# Minibinder mutations against a DUF3168 domain-containing protein

The target is a DUF3168 domain-containing protein from Alphaproteobacteria, and the sequence used may be just one domain of it.

Target sequence: MEADIYAALEPLGHPTLWGGFDDFGPGEAFPRITIQRISNATGYSLKSRADVETARIQVNVYSDDADQVFALARQVSQTLTDYRGGSVIRCKEISRRDGTTPSGGDVIRLQMLDIQVRYRA

The starting design is a helical minibinder of 67 residues: DELEREARRRLRGFPPRIRRRVVEWFLIFASAPPRVRRALNRAARYMRPERRRAWEAVYEEWRRRHA

Here is the predicted structure of the unmutated complex.
Amino acid sequence: MEADIYAALEPLGHPTLWGGFDDFGPGEAFPRITIQRISNATGYSLKSRADVETARIQVNVYSDDADQVFALARQVSQTLTDYRGGSVIRCKEISRRDGTTPSGGDVIRLQMLDIQVRYRA
Amino acid sequence: DELEREARRRLRGFPPRIRRRVVEWFLIFASAPPRVRRALNRAARYMRPERRRAWEAVYEEWRRRHA
């Protein structure tokens, strides 16, 4: 599942990592994307554990330019909405939140997208 | 499972937080088709230097075994 989500977002052309904002080198270009797993799929009970599971991921979009954050978050949501590829059956945006994080003397803006992923495990 | 154990062994001497991140990245990488594996490896250029060095240690061992 994780590799397929990365493959879906990599063509957008921005620095993208599984992890957190602190995983980037300090000189990397904005906007940046991070992906993290929020929750385990153990609550999804089917007869076969290996068939279909559900996961929650958080996709964060970061920039020093608020317009870039808004535009890229929309692109991410459009790219992932009903995405199907590899083991991924479909994705759905559950919620989206605005935020900021300090970085030296600047304020880095972000949006945090909660994405539900159904996938064949 | 064996892949995870091997990666952790290569990461001895790195801080625990870096080890966890790199093991996670490696498991994603190992499960990926070749095109995606190449993209995940190229993405190491975005990482902080210590994390990049940790990834390189794991990637070189993986490549040696799959050459």

The site on the target combines a helix (Glu2, Ala3, Tyr6, Ala7, Glu10), a short strand (Thr16, Leu17, Trp18) and nearby loops, including an acidic stretch carrying Asp22, Asp23 and Glu28. The binder faces it mainly with its second and third helices and the loop after them.

Nobody has measured binding here: every structure and outcome comes from a predictive model. Each design is built on, and compared with, the best one so far, which I call the baseline.

## 1. R17Y, R21Y, I28Y and Y46I

This design combines R17Y, R21Y and I28Y in helix 2 with Y46I in helix 3, and it is predicted to bind far worse. The model cannot place it reliably, so only the old contacts can guide us.

In the baseline, binder Arg17 grazes target Asp22, Arg21 forms a salt bridge with target Asp23, and Ile28 rests against target Glu2, Ala3 and Trp18. Binder Tyr46 spreads over the target's Pro15, Leu17, Phe24 and Glu28. Removing positive charge beside an acidic loop, enlarging residue 28 and losing a broad ring could all contribute. None of these mutations is kept.

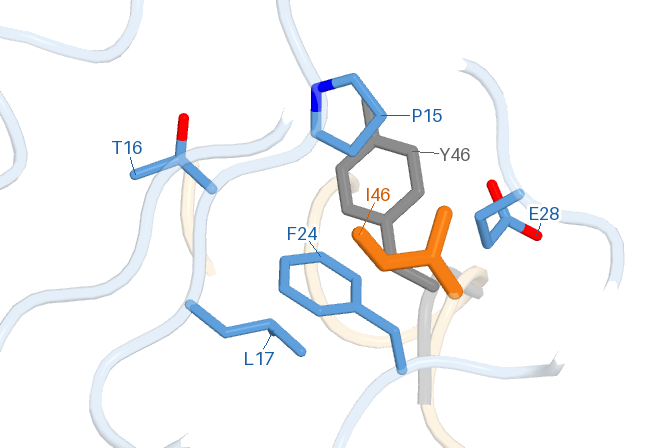
Y46I, with the variant laid onto the earlier pose near target Pro15, Leu17, Phe24 and Glu28; the old side chain is gray, the new one orange and the target's residues blue. Here and below, any dashes link polar atoms that lie close in one sampled model; the text goes by what most predictions agree on, which may be fewer bonds.

## 2. I28F

On its own, I28F in helix 2 is expected to hurt. Phenylalanine still reaches target Glu2 and Trp18 but loses isoleucine's contact with target Ala3, while binder Ala43 settles against target Tyr6. A rigid ring probably fits this spot less well than a compact branched side chain. Ile28 stays.

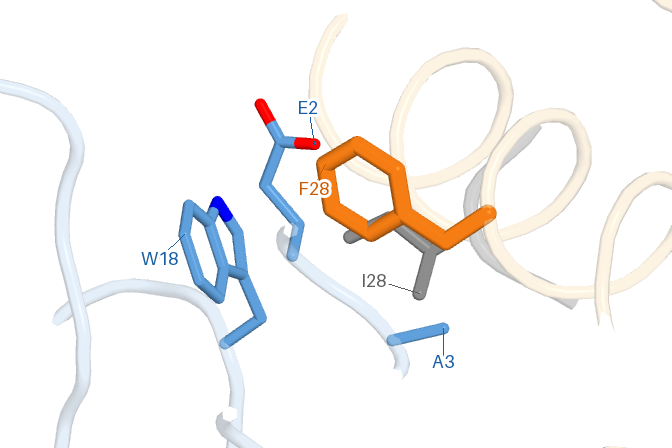
I28F beside target Glu2, Ala3 and Trp18.

## 3. R48E

R48E reverses a charge in the loop after helix 3, and predicted binding is about the same. Binder Arg48 donates hydrogen bonds to the backbone of target Asp22 and Phe24. Glutamate loses these but keeps the main-chain hydrogen bond to target Asp23. That bond needs no particular side chain, which may be why an acid is tolerated beside an acidic loop. The baseline is unchanged.

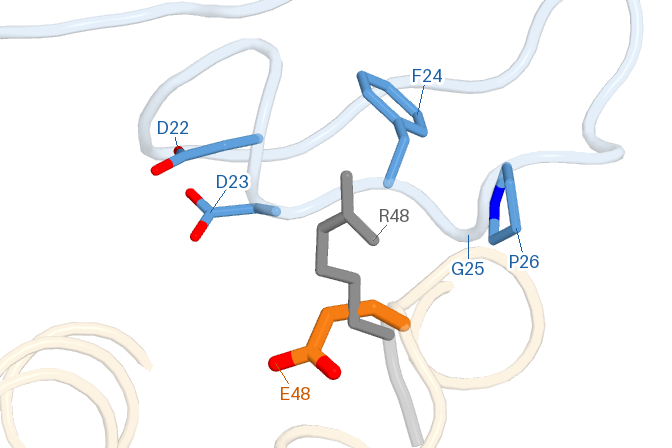
R48E next to the target loop from Asp22 to Pro26.

## 4. R48M

Trying R48M at the same position makes little difference to predicted binding. Methionine also gives up arginine's side-chain hydrogen bonds and preserves the main-chain bond to target Asp23, which it now leans against. Elsewhere, binder Tyr46 slips off target Leu17. With acidic and nonpolar replacements both tolerated, the backbone seems to matter more than the side chain here. Arg48 remains.

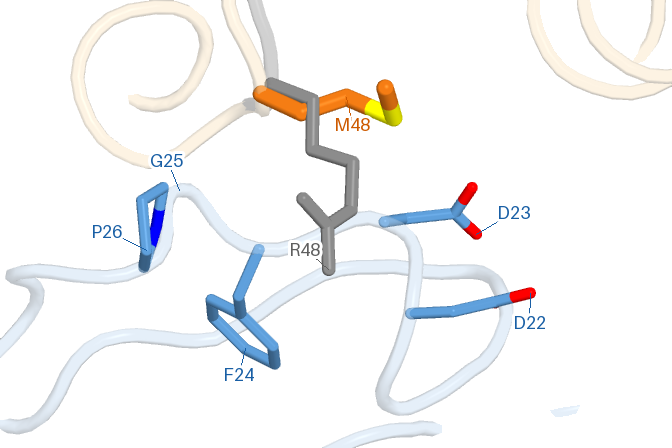
R48M alongside target Asp22, Asp23 and Phe24.

## 5. I28N, V36I, A39M and L40R

Together, I28N, V36I, A39M and L40R are predicted to weaken binding severely. No trustworthy complex emerges.

All four binder positions face the target's helix in the baseline: Ile28 meets Glu2 and Ala3, Val36 meets Ala3 and Ala7, Ala39 meets Glu10, and Leu40 meets Tyr6. The mutations put polar or charged groups at 28 and 40 and extra bulk at 36 and 39. Either change could spoil a close, largely nonpolar fit, but the causes cannot be separated. The set is dropped.

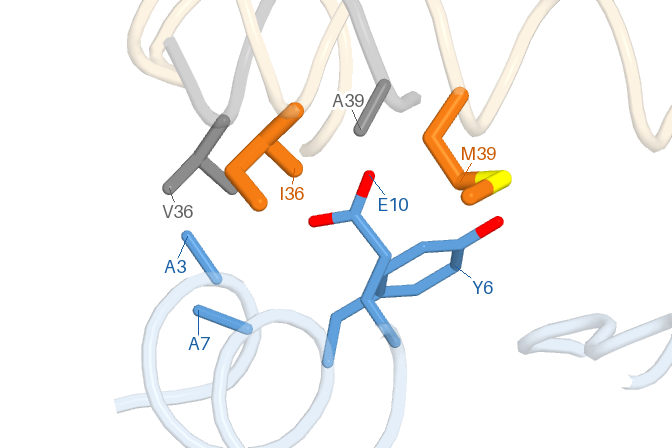
A39M and V36I facing target Ala3, Tyr6, Ala7 and Glu10.

## 6. A32N

With A32N, in the loop between helices 2 and 3, the design is predicted to bind much worse. Binder Ala32 only brushes target Ala3, and the asparagine variant has no dependable docked position. So slight a contact does not explain the loss. Perhaps there is no room for a larger polar group, or perhaps alanine helps shape the turn. Ala32 is retained.

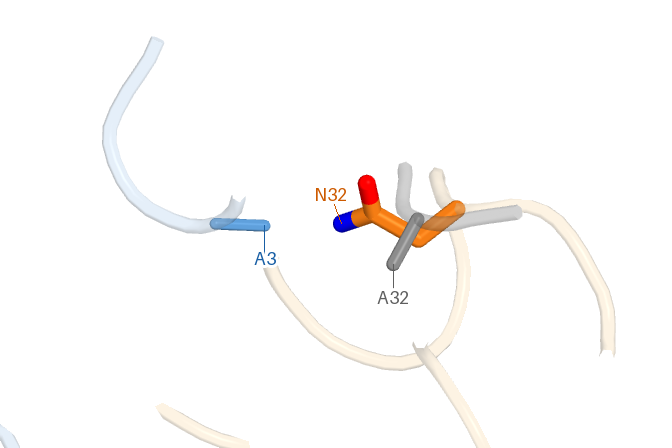
A32N near target Ala3.

## 7. Y46K

The Y46K mutation, at the end of helix 3, is expected to hurt. Lysine keeps the main-chain hydrogen bond to target Gly25 and still touches target Glu28, but tyrosine's contacts with target Pro15, Leu17 and Phe24 disappear. Binder Val36 also leaves target Ala3, while Ala43 gains contact with target Tyr6.

A positive charge near Glu28 looks attractive, yet a thin, flexible chain probably cannot cover the nonpolar patch as a ring does. The baseline keeps Tyr46.

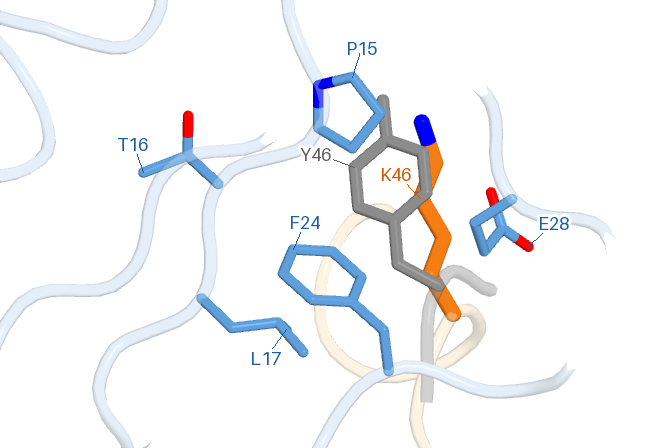
Y46K among target Pro15, Leu17, Phe24 and Glu28.

## 8. R21M, I28V, M47F and R48L

Next come R21M and I28V in helix 2, with M47F and R48L in the loop after helix 3. The combination is predicted to weaken binding sharply, and the model finds no convincing arrangement for it.

Methionine at 21 cannot form arginine's salt bridge with target Asp23. Phenylalanine at 47 puts a stiff ring where flexible methionine lies against target Leu17. Valine trims the side chain facing target Trp18, and leucine removes the side-chain hydrogen bonds at 48. Designs 3 and 4 make that last loss a less likely cause, but no culprit is isolated. Nothing carries forward.

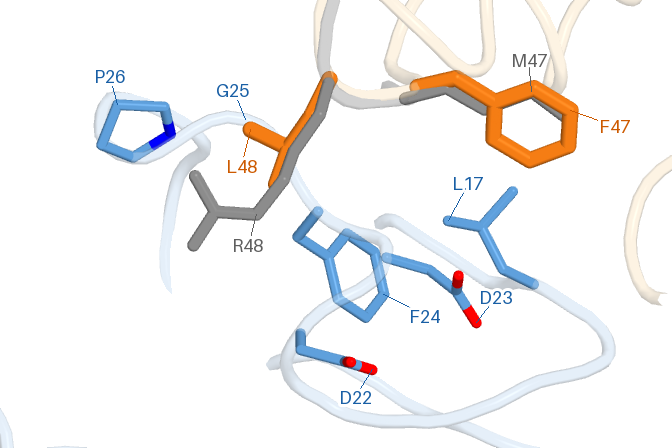
R48L and M47F, with the variant laid onto the earlier pose, near target Leu17, Asp22, Asp23 and Phe24.

## 9. I28G, A43Q, R48Q and R51K

This design carries I28G, A43Q, R48Q and R51K, and it is predicted to bind worse. Glycine at 28 leaves only faint contact with target Ala3 and Trp18. In helix 3, Gln43 reaches further than alanine, touching target Tyr6 and hydrogen bonding to the backbone of target Thr16. Gln48 keeps the main-chain bond to target Asp23. In helix 4, Lys51 preserves the salt bridge to that aspartate and adds a hydrogen bond to the backbone of target Trp18.

Binder Ala39 gains target Tyr6, while Val36 and Tyr46 lose target Ala3 and Leu17, respectively. The lost packing, along with glycine's tendency to loosen helices, may outweigh the new polar contacts. The baseline stands.

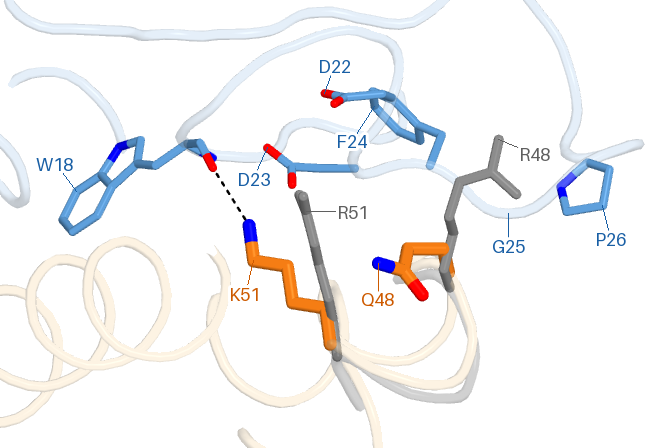
R48Q and R51K around target Trp18, Asp22, Asp23 and Phe24.

## 10. L40M

L40M, in helix 3, is expected to help. Leucine and methionine both lie against target Tyr6, so the visible changes are elsewhere: binder Arg35 gains a salt bridge with target Glu10, while Val36 loses target Ala3 and Tyr46 loses target Leu17. The unbranched methionine may let the helix settle differently, though the contacts give no clear explanation. This becomes the baseline.

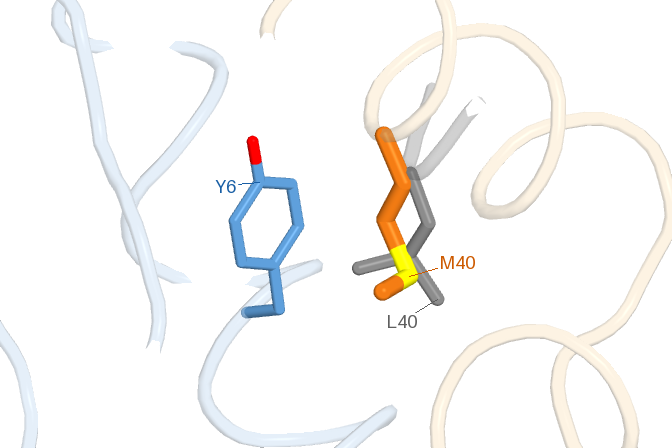
L40M against target Tyr6.

## 11. A43N

Adding A43N is predicted to strengthen binding. Binder Ala43, in helix 3, hardly reaches target Tyr6, Thr16 and Leu17. Asparagine sits against Tyr6, hydrogen bonds to it, and also bonds to the backbone of Thr16. Its short amide can both donate and accept hydrogen bonds, which appears to suit this gap between the target's helix and strand. Asn43 joins Met40 in the baseline.

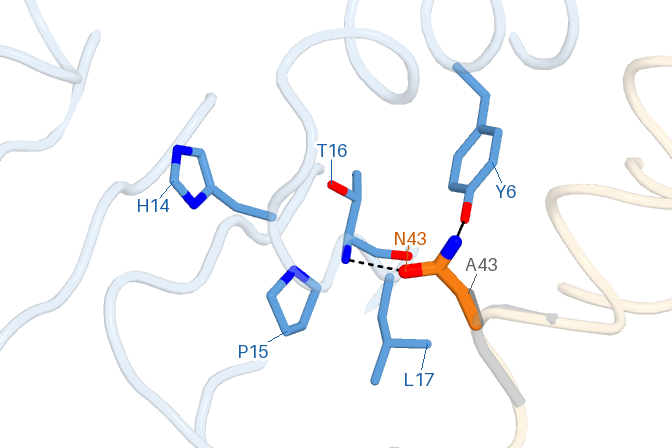
A43N with target Tyr6, Pro15, Thr16 and Leu17.

## 12. A32Q

Back in the loop between helices 2 and 3, A32Q is expected to hurt badly. Glutamine makes fuller contact with target Ala3 than alanine does, but binder Val36 loses target Ala7, and Arg21 no longer lies snugly against target Asp23. The added bulk may nudge the whole binder out of position. Together with A32N, this suggests that residue 32 is best kept small, and alanine stays.

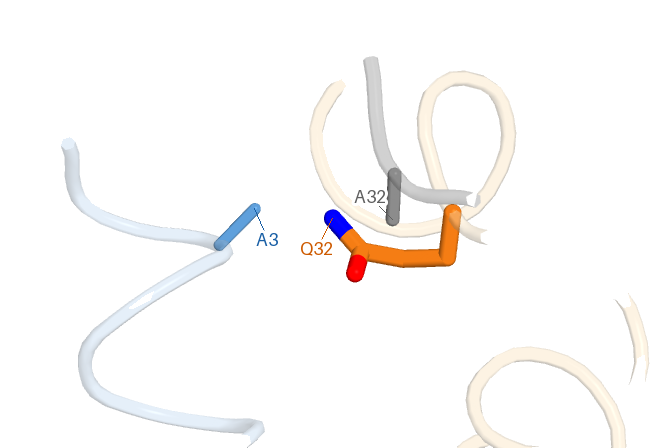
A32Q beside target Ala3.

## 13. W25M

With W25M in helix 2, the binder is predicted to bind worse. Binder Trp25 spans target Tyr6, Leu17 and Trp18, whereas methionine holds no lasting contact with the target. Being hydrophobic is apparently not enough, and a flat ring probably fills this space better. The mutation is discarded.

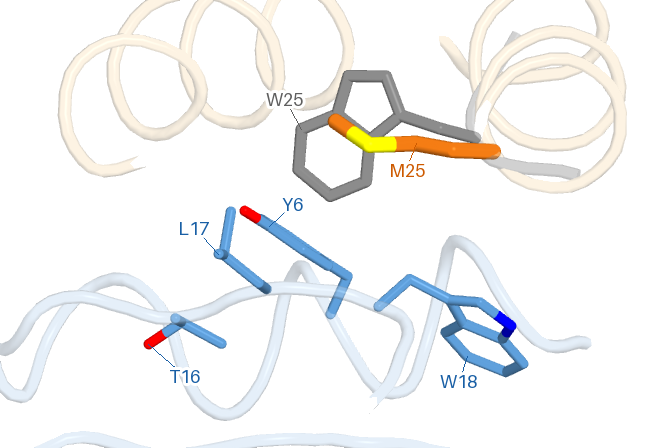
W25M opposite target Tyr6, Leu17 and Trp18.

## 14. N43D

Swapping amide for acid, N43D is predicted to weaken binding. Aspartate still shows hydrogen bonds to target Tyr6 and the Thr16 backbone, but its packing moves from Tyr6 to target Pro15.

The surroundings shift too. Binder Arg21 trades its salt bridge with target Asp23 for a hydrogen bond to the backbone of target Gly19. Binder Trp25 leaves target Tyr6, which Val36 and Ala39 now contact. A negative charge is plausibly costly to tuck into the interface of an acidic target. Asn43 remains.

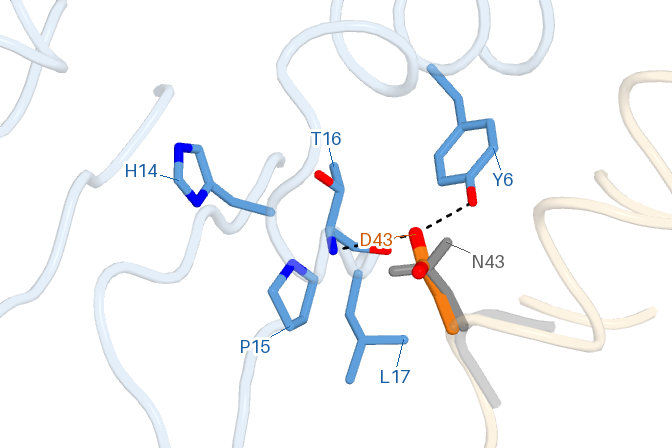
N43D near target Tyr6, Pro15 and Thr16.

## 15. W25F, I28V, V36T and R51M

Here W25F, I28V, V36T and R51M go in together, and the design is predicted to bind better. Binder Phe25 keeps a ring against target Trp18 but gives up target Tyr6 and Leu17. Val28 retains isoleucine's partners, target Glu2, Ala3 and Trp18. Thr36 only skims the target's helix, where valine rested on Ala7. Met51 still touches target Asp23, without arginine's salt bridge or its hydrogen bond to the target Trp18 backbone.

Binder Asn43 gains packing against target Thr16, while Arg21 and Arg48 lose packing against target Gly19 and Asp23, respectively. The contacts are mostly losses and do not explain the gain, though smaller side chains may allow a more relaxed fit. No single mutation can take the credit, and all four enter the baseline.

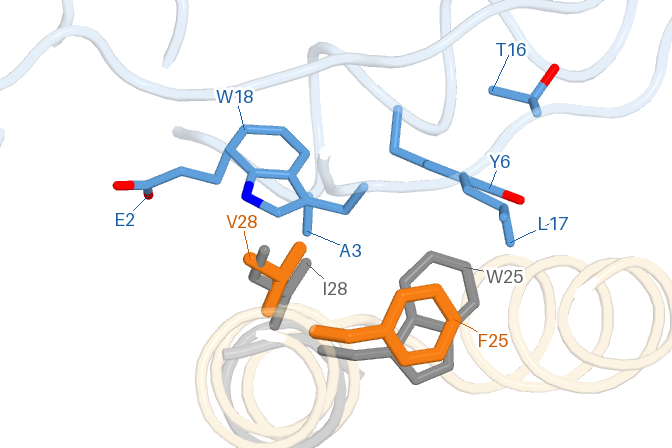
I28V and W25F facing target Glu2, Ala3, Tyr6 and Trp18.

## 16. N43Q

N43Q lengthens the side chain by one methylene and is expected to hurt a great deal. Glutamine keeps the hydrogen bond to the target Thr16 backbone, but loses the one to target Tyr6 and shifts its packing from Thr16 to target Pro15.

Salt bridges from binder Arg21 to target Asp23 and from binder Arg42 to target Glu10 also break. New contacts with the target's Phe21, Asp22 and Arg32 suggest that the binder has slid. The amide's reach seems to matter as well as its chemistry, and Asn43 is kept.

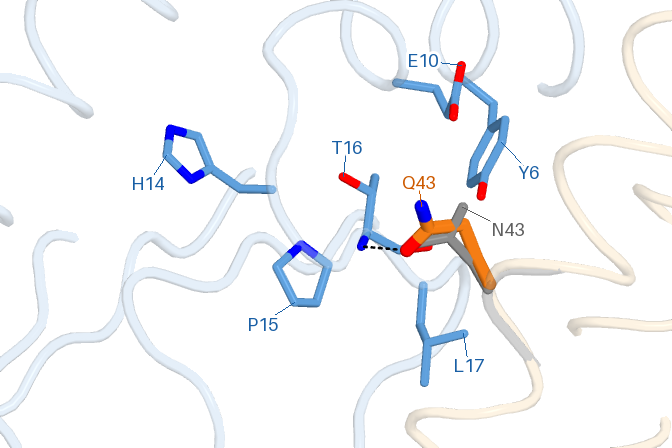
N43Q among target Tyr6, Glu10, Pro15 and Thr16.

## 17. M40L

Restoring the original leucine with M40L leaves predicted binding essentially unchanged. Either side chain rests on target Tyr6. Methionine's advantage in design 10 may therefore depend on the surrounding residues, several of which have since changed. The baseline keeps Met40.

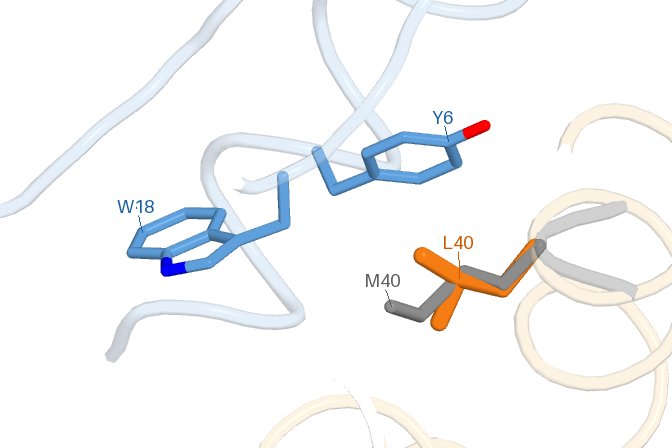
M40L near target Tyr6 and Trp18.

## What the predictions favor

The best overall is design 15, which differs from the start by W25F, I28V, V36T, L40M, A43N and R51M. It is predicted to bind far better than the starting design, and the model is confident in its interface.

Final sequence: DELEREARRRLRGFPPRIRRRVVEFFLVFASAPPRTRRAMNRNARYMRPEMRRAWEAVYEEWRRRHA

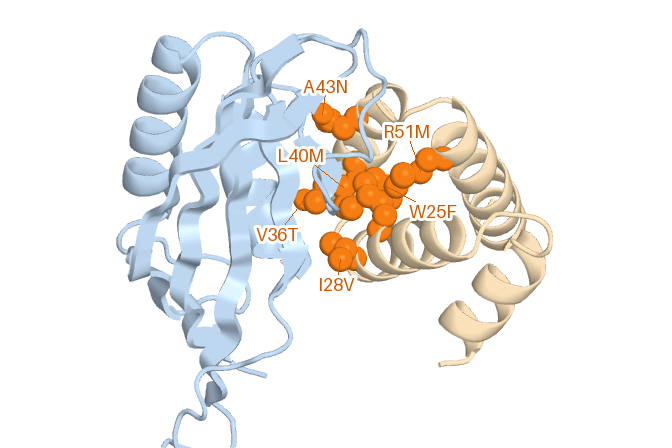
The whole final complex, with the target pale blue, the binder pale orange and side chains that differ from the start shown as orange spheres.

Around target Trp18 and Tyr6, the predictions favor an aromatic ring at binder position 25, a compact branched residue at 28, and methionine or leucine at 40. Asparagine is the preferred residue at 43, linking target Tyr6 to the Thr16 backbone. Tyrosine at 46 covers target Pro15 and Phe24, with Met47 beside it on target Leu17.

Binder arginines meet the target's acids, with Arg17 and Arg21 at Asp22 and Asp23, and Arg42 at Glu10, though none is tested alone. Position 48 appears to contribute mainly through its backbone and tolerates varied side chains, and the best design manages without a charge at 51.

The predictions argue against larger polar residues at 32, phenylalanine at 28, replacing the ring at 25 or 46 with a flexible chain, and making Asn43 either acidic or longer.